# Reading a minibinder's interface with a PqqD family protein

The target, a PqqD family protein from the Terrabacteria group: MKLKSSFVTHNTDAEHVMISVDSQAFSGLVRSNSTAAYIVEMLKAGATESQLVGACLERYEVDELEAQAGVAYVLEMLRAIDALDE

The starting minibinder, 86 residues long: MSEEEYKRISGIFGVPVLKKGDIEIAKAMTKEEYYEFLKEDYKRADRVLKKYDSKGLKDYKEYVKEAIEILEKLSWEEAKEWIKNQ

Structure prediction before any mutation:
């Protein structure tokens, strides 16, 4: 799965924001914390759900069930706004 | 996922999608809190639009401006009704 190229991110030390530049996309913005932003950045190059879970386990103090649930939560939110190429 | 698990996961992996008509965010706040939230979101949208051309974000920013004006004119109950109809 991969983030659609029509979605762009704006990441600074202070904020993580994602928007669509496609005129047919949703009218809004996505704020994310640094954890969700890390997942989104991996999706720019493409990743499997297993790869996202494994990366979160290595980077954050979460157990496997938390990482699995958290990755699923982020992916569901991205699917709801049609941000994923699968 | 239980409500408690959902709250924990969304705290660790936060990715709120901000869009017009989101009455659930308003319901969780006082009028004053929501007014400040909208002003912050207007500034955020403005910063991002300086870097990216997005019709969706422009439309959201105009919604936020209108919502701020509604809060300045109407009671909180009337403003919430207006939000629901967006």
């Amino acid at each position: 799965m991969k983030l659609k190229s029509s979605f762009v991110t704006h990441n600074t030390d202070a904020e993580h924001v994602m928007i669509s530049v496609d005129s047919q996309a949703f009218s809004g913005l996505v704020r994310s914390n640094s954890t969700a932003a890390y997942i989104v950045e991996m999706l720019k190059a493409g990743a499997t759900e297993s790869q996202l879970v494994g990366a979160c386990l290595e980077r954050y103090e979460v157990d496997e069930l938390e990482a699995q649930a958290g990755v699923a939560y982020v992916l569901e939110m991205l699917r709801a706004i049609d941000a994923l190429d699968e | 996922m239980s409500e408690e698990e959902y709250k924990r996961i969304s705290g660790i992996f936060g990715v709120p999608v901000l869009k017009k008509g989101d009455i659930e965010i308003a319901k969780a706040m006082t009028k004053e809190e929501y007014y400040e939230f909208l002003k912050e979101d207007y500034k955020r949208a403005d910063r991002v639009l300086k870097k990216y051309d997005s019709k969706g974000l422009k439309d959201y920013k105009e919604y936020v401006k209108e919502a701020i004006e509604i809060l300045e004119k109407l009671s909180w109950e009337e403003a919430k009704e207006w939000i629901k109809n967006q």

The target site has a helical side, lined by T35, I39, Y73 and M77, and a sheet side that includes E15, I19, L29 and R31. The binder's first helix and the following loop lie against the helical side. Its short strand pairs with the target strand carrying L29 and R31, and its third and fourth helices cover the sheet.

All structures and binding effects here are computed estimates that would need confirming by experiment. Each mutant is compared with the current lead, initially the starting design, and every swap is in the binder.

## 1. K19M

Does K19M compromise binding relative to the starting design?

Result: No, it is a large predicted improvement and becomes the current lead. On the binder's strand, lysine only grazes target S27, whereas methionine rests against target F26. Binder V15 and V17 also gain nonpolar contacts, suggesting that the whole segment sits more snugly.

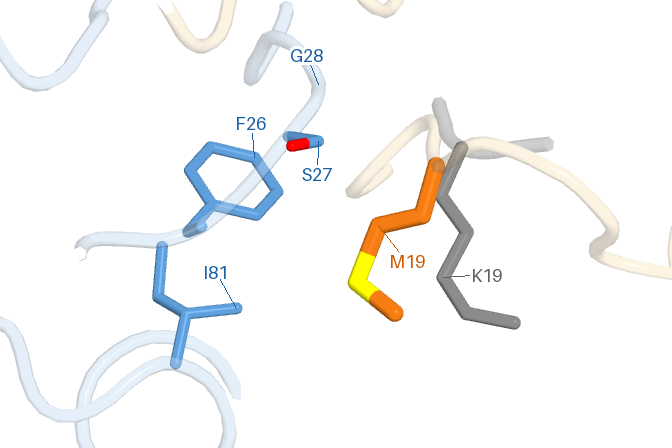
K19M, with the old side chain in gray, the new one in orange and target F26, S27, G28 and I81 in blue. Throughout, dashed lines are the polar contacts of just the one model drawn; some don't hold up in repeat predictions, and the text doesn't count them.

## 2. M19G

Would M19G disrupt binding to the target?

Result: Yes, predicted binding is badly disrupted. Glycine has no side chain to lay against target F26 and only skims that loop, which supports the idea that methionine's nonpolar contact matters.

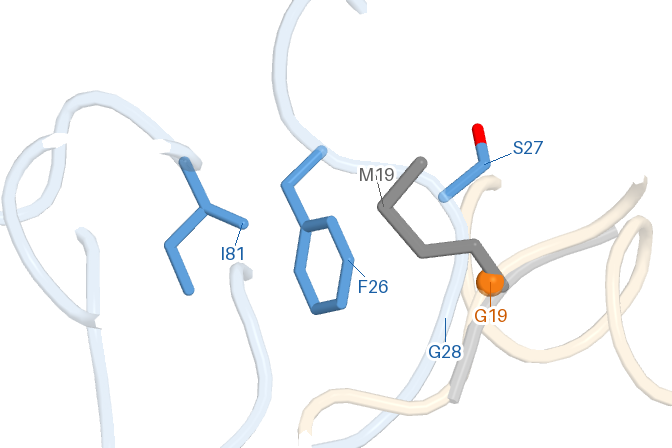
M19G beside target F26, S27 and G28.

## 3. R8N

Is the R8N mutant a poorer binder than the current lead?

Result: Yes, it is predicted to be far poorer. Arginine in the first helix forms a salt bridge with target E66, while the shorter, neutral asparagine finds no lasting partner. Binder G11 and G14 also lose hydrogen bonds to target N33. New contacts with target R31 apparently do not compensate.

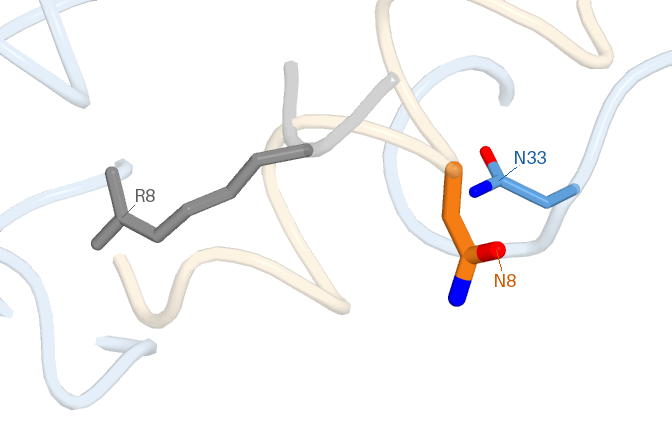
R8N near target N33, with the old binder laid onto the new pose.

## 4. I12L and V17I

What happens to binding when the binder carries I12L and V17I?

Result: Predicted binding stays about level, and neither swap is kept. Binder position 12 bonds to target N33 and T35 through its backbone, which leucine does too. On the strand, I17 trades target V30 for I81, one nonpolar neighbor for another.

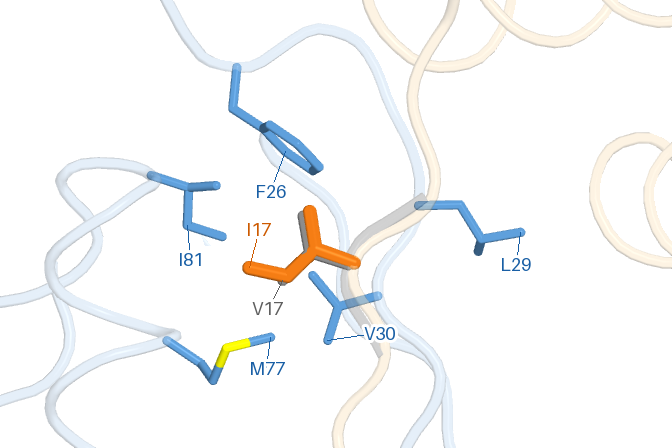
V17I among target F26, V30, M77 and I81.

## 5. S54N

Would S54N make this design worse at binding or better?

Result: Much worse, the prediction says. This loop position keeps its hydrogen bond to the backbone of target S20 and adds contact with target I19. However, binder V48, Y52 and K55 lose contacts with target H10, T9 and S23, so the larger side chain may nudge its neighbors out of place.

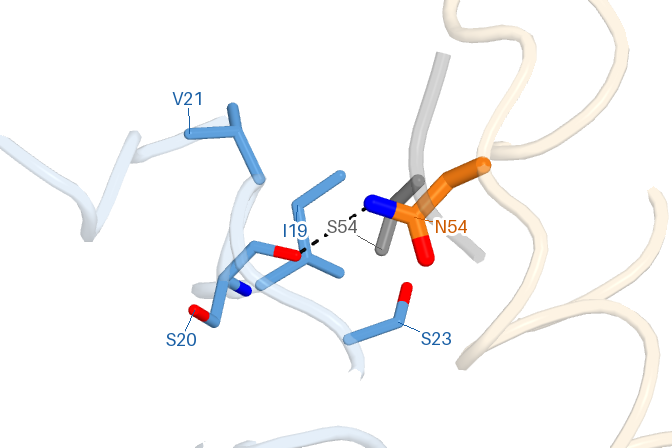
S54N beside target I19, S20 and S23.

## 6. I9A and L57V

What do I9A and L57V do to the strength of the complex?

Result: They weaken it greatly in the model. In the first helix, A9 no longer reaches target E66, and in the fourth, V57 loses target L29. Both swaps remove nonpolar surface, and either could be responsible.

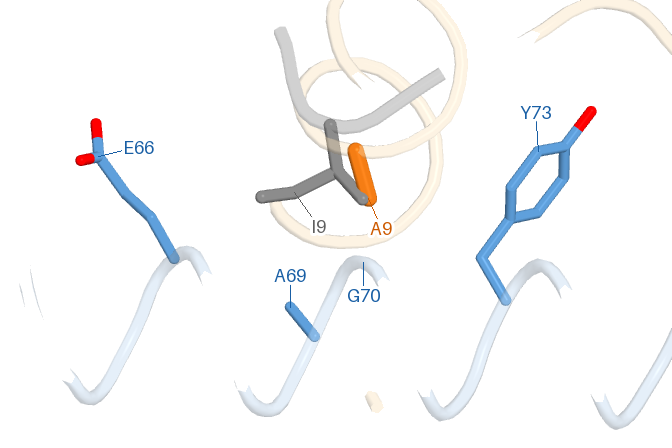
I9A facing target E66, A69 and Y73.

## 7. L18D

Does L18D compromise binding relative to the current lead?

Result: Yes, predicted binding falls sharply. Aspartate gains a salt bridge with target R31 but gives up both the packing and the backbone hydrogen bond with target L29. An attractive charge pair seems a poor trade for disturbed strand pairing.

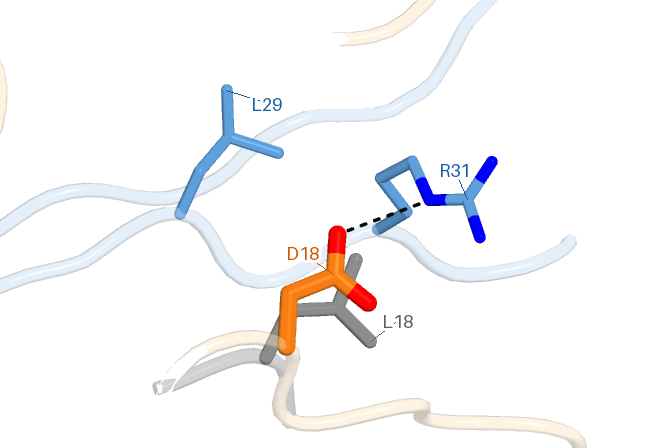
L18D beside target L29 and R31.

## 8. Y6G and R44A

Would Y6G with R44A disrupt binding?

Result: Yes, the predicted loss is large. Glycine removes the first helix's aromatic contact with target Y73. In the third helix, alanine loses the salt bridge to target E15 and the contact with target V17. Both sides of the site suffer, so the blame cannot be divided.

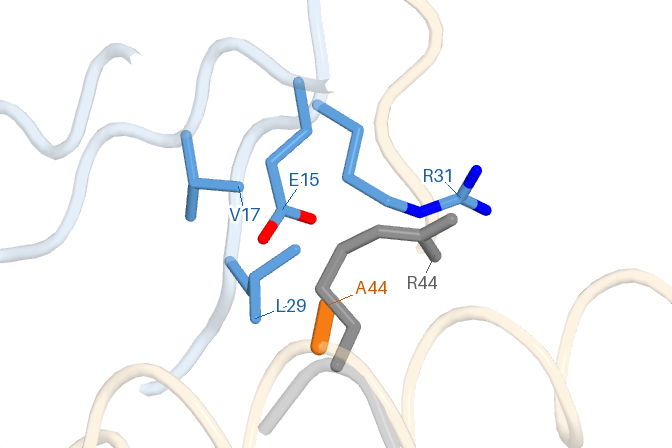
R44A facing target E15, V17 and R31.

## 9. F13K

Is the F13K mutant a poorer binder than the current lead?

Result: Yes, far poorer by prediction. Phenylalanine reaches from the binder's loop to target T35, I39 and G70. The mutant cannot be placed reliably, so its contacts are unknown, but burying a charge in this largely nonpolar pocket would probably be costly.

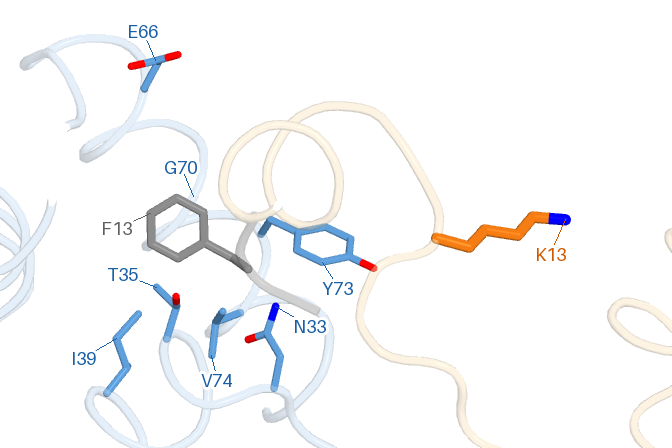
F13K laid onto the earlier design's pose, near target T35, I39 and G70.

## 10. V15Y and S54Y

What happens to binding when the binder carries V15Y and S54Y?

Result: Predicted binding deteriorates severely. Binder V15 nestles among target A36, Y73, V74 and M77, while binder S54 bonds to the backbone of target S20. Tyrosine may be too bulky in either loop, but the modelled arrangement is too uncertain to tell.

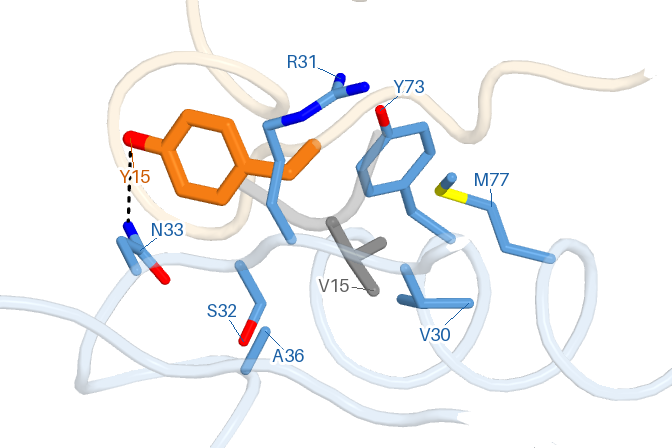
V15Y with target V30, A36, Y73 and M77.

## 11. V15G

Would V15G make this design worse at binding or better?

Result: Far worse, as computed. Glycine leaves valine's nonpolar pocket essentially empty, and binder G14 and P16 lose their backbone pairing with target N33 and R31. The side chain probably both fills the pocket and steadies the loop.

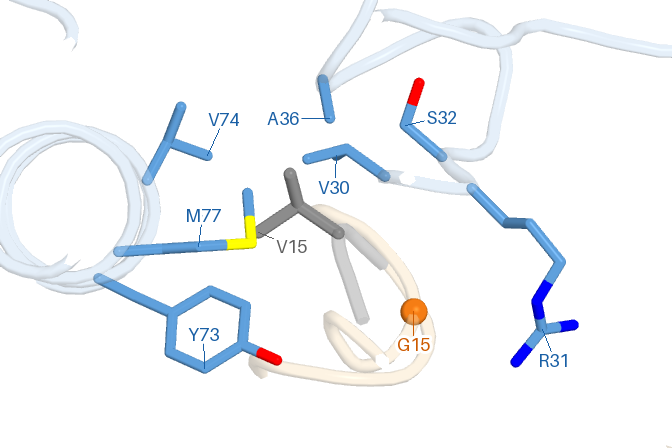
V15G among target A36, Y73, V74 and M77.

## 12. R44N and L57I

What do R44N and L57I do to the strength of the complex?

Result: They are predicted to weaken it greatly. In the current lead, R44 pairs with target E15, and L57 lies against target I19 and L29. Asparagine removes a charge and isoleucine changes the branching, but without a trustworthy placement for the mutant, contacts cannot settle the cause.

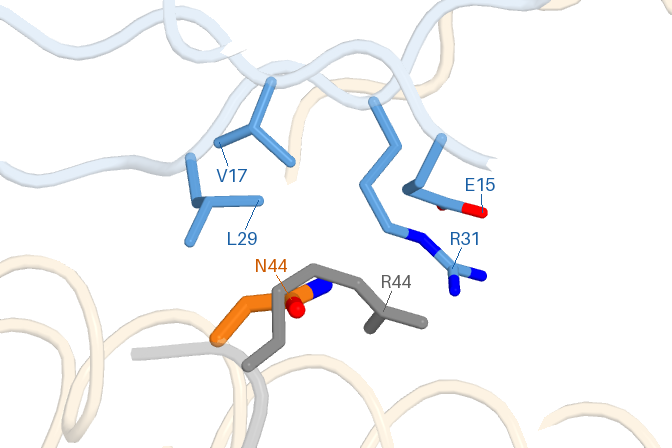
R44N with target E15, V17 and R31.

## 13. L18S

Does L18S compromise binding relative to the current lead?

Result: No, it is a predicted improvement and is carried forward. Unlike aspartate, serine preserves the backbone pairing with target L29, and it hydrogen bonds to target R31 in this model. Binder D41 also gains contact with target L29 and a salt bridge to R31. A small, neutral residue may make room for D41 while leaving the strand in place.

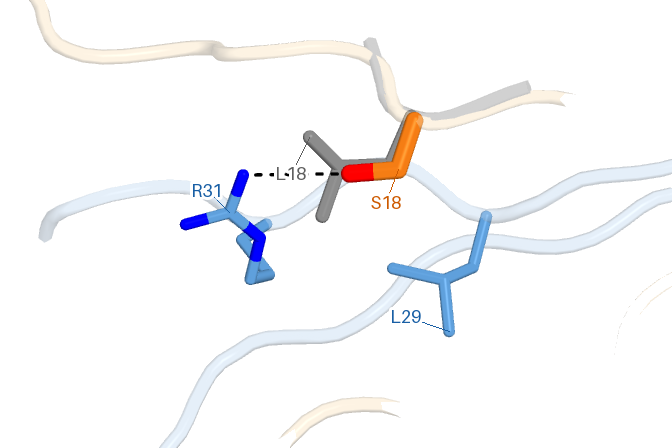
L18S beside target L29 and R31.

## 14. V15I and D46E

Would V15I with D46E disrupt binding?

Result: No, predicted binding is enhanced, and both swaps join the current lead. Isoleucine keeps target Y73, V74 and M77 and also reaches V30, S32 and A36. Position 46, in the binder's third helix, has no lasting target contact before or after. Better pocket filling is a plausible explanation, though neither swap is tested alone.

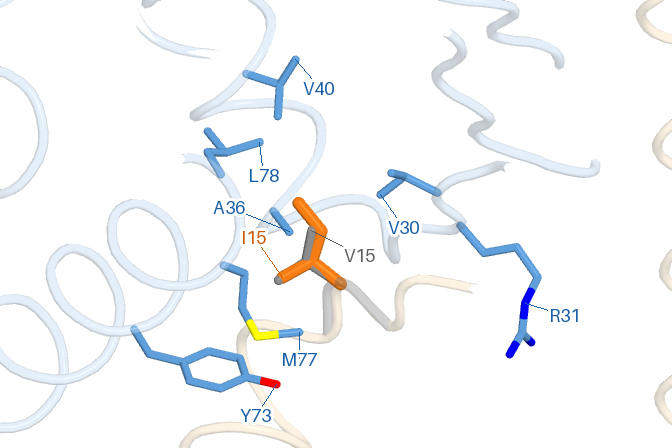
V15I among target V30, A36, Y73 and M77.

## 15. R44E

Is the R44E mutant a poorer binder than the current lead?

Result: Yes, it is expected to be much poorer. The salt bridge with target E15 becomes a meeting of negative charges, and binder V48 loses target H10 and V17. Although arginine sits near the positive target R31, pairing with E15 appears to matter more.

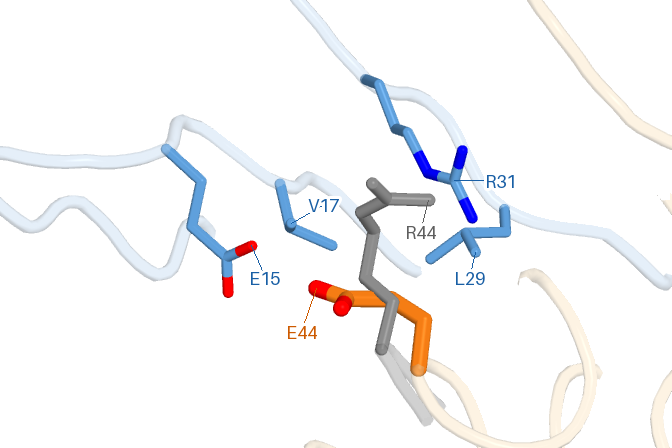
R44E facing target E15, V17 and R31.

## 16. V17I

What happens to binding when the current lead carries V17I alone?

Result: Predicted binding stays roughly level, and the swap is dropped. Isoleucine retains target V30 and I81 and adds M77. As in mutant 4, the extra carbon brings no clear benefit, so valine may already cover this patch adequately.

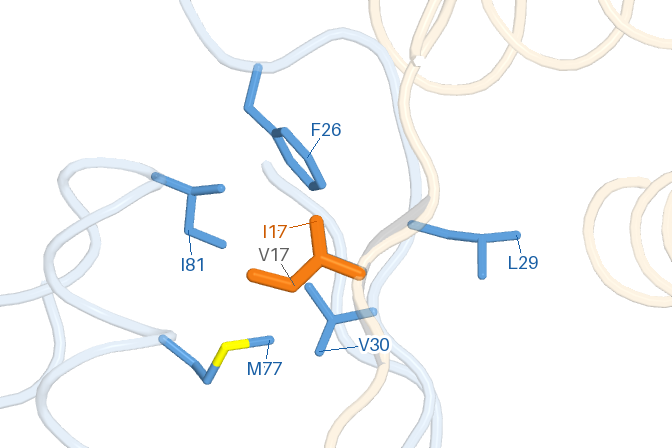
V17I beside target V30, M77 and I81.

## 17. I12R and P16D

Would I12R with P16D make this design worse at binding or better?

Result: Neither to any notable degree in the prediction, so the current lead stands. At the end of the first helix, arginine keeps the backbone bonds and adds a salt bridge to target E66, plus contacts with target E61 and V62. Binder D16 retains its backbone pairing with target R31 but loses proline's packing there. Gains and losses may cancel, or both may be small.

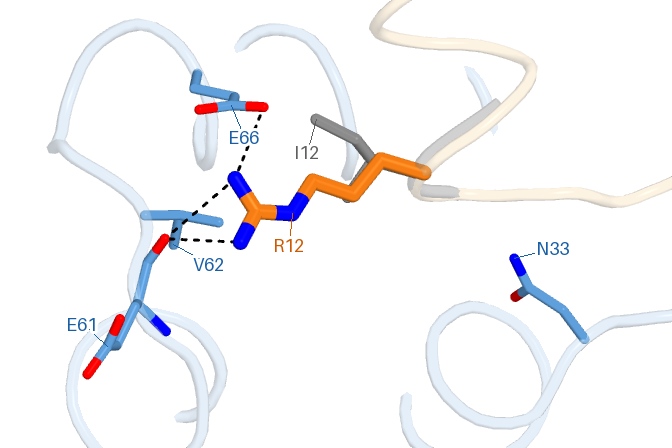
I12R near target N33, E61, V62 and E66.

## 18. I9Y and M19F

What do I9Y and M19F do to the strength of the complex?

Result: They weaken it in the model. Tyrosine keeps target A69 but loses E66 and Y73, and phenylalanine only brushes target F26. Both rings seem to fit less well than the side chains they replace, though their separate costs are unknown.

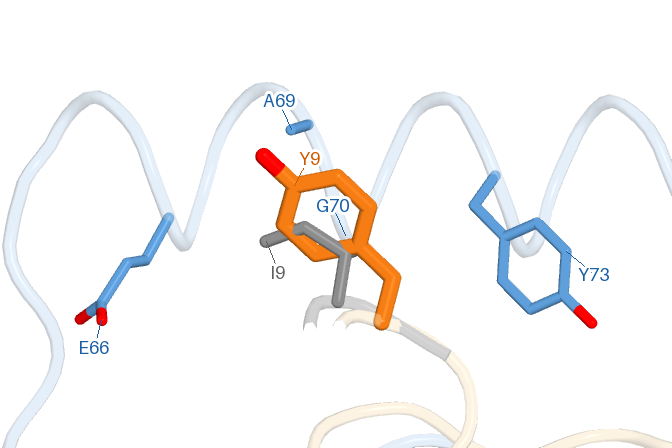
I9Y facing target E66, A69 and Y73.

## 19. I12R and M29Y

Do I12R and M29Y compromise binding relative to the current lead?

Result: No, predicted binding about matches it, and neither is kept. Arginine again reaches target E61, V62 and E66, this time without the backbone bond to target T35. Binder loop position 29 makes no persistent target contact as either residue. Once more, an added salt bridge comes without a net gain.

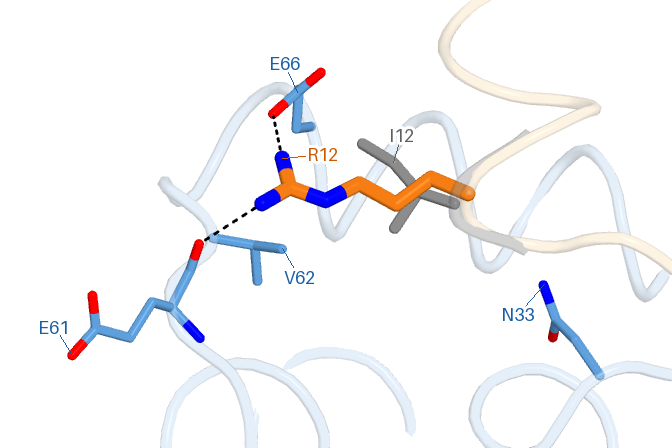
I12R with target N33, E61, V62 and E66.

## What this target wants

The best design is mutant 14, which carries V15I, L18S, K19M and D46E. It is predicted to bind far better than the start, and its interface is modelled with confidence.

Its sequence: MSEEEYKRISGIFGIPVSMKGDIEIAKAMTKEEYYEFLKEDYKRAERVLKKYDSKGLKDYKEYVKEAIEILEKLSWEEAKEWIKNQ

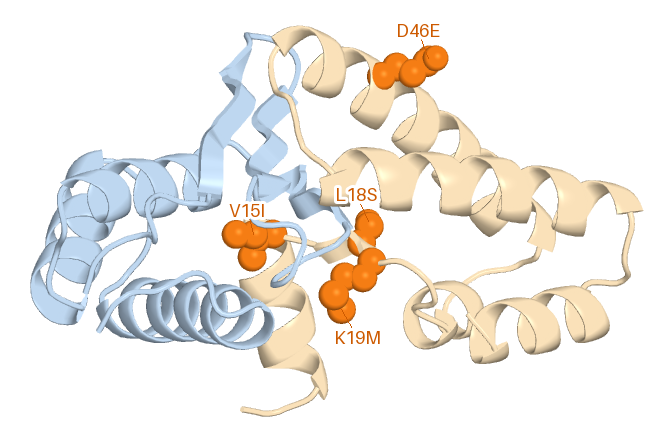
The final complex, with the target in pale blue, the binder in pale orange and the side chains changed from the start as orange spheres.

The predictions favor well-fitted nonpolar side chains along the binder's loop and strand: phenylalanine at 13 against target I39, isoleucine at 15 between target V30 and the helices, valine or isoleucine at 17, and methionine at 19 against target F26. They also favor intact backbone pairing with target L29, R31 and N33, with a small, neutral serine at binder position 18.

On the flanks, the models prefer arginine at binder positions 8 and 44, opposite target E66 and E15, and a compact serine at 54. Binder Y6, I9 and L57 look worth keeping, though that evidence comes only from paired swaps.

The predictions argue against glycine at binder positions 15 or 19, lysine at 13, asparagine at 8 or 54, aspartate at 18 and glutamate at 44. Paired swaps also advise caution with aromatic rings at 9, 15, 19 and 54. Above all, they discourage gaining a new contact at the expense of the existing backbone pairing and nonpolar fit.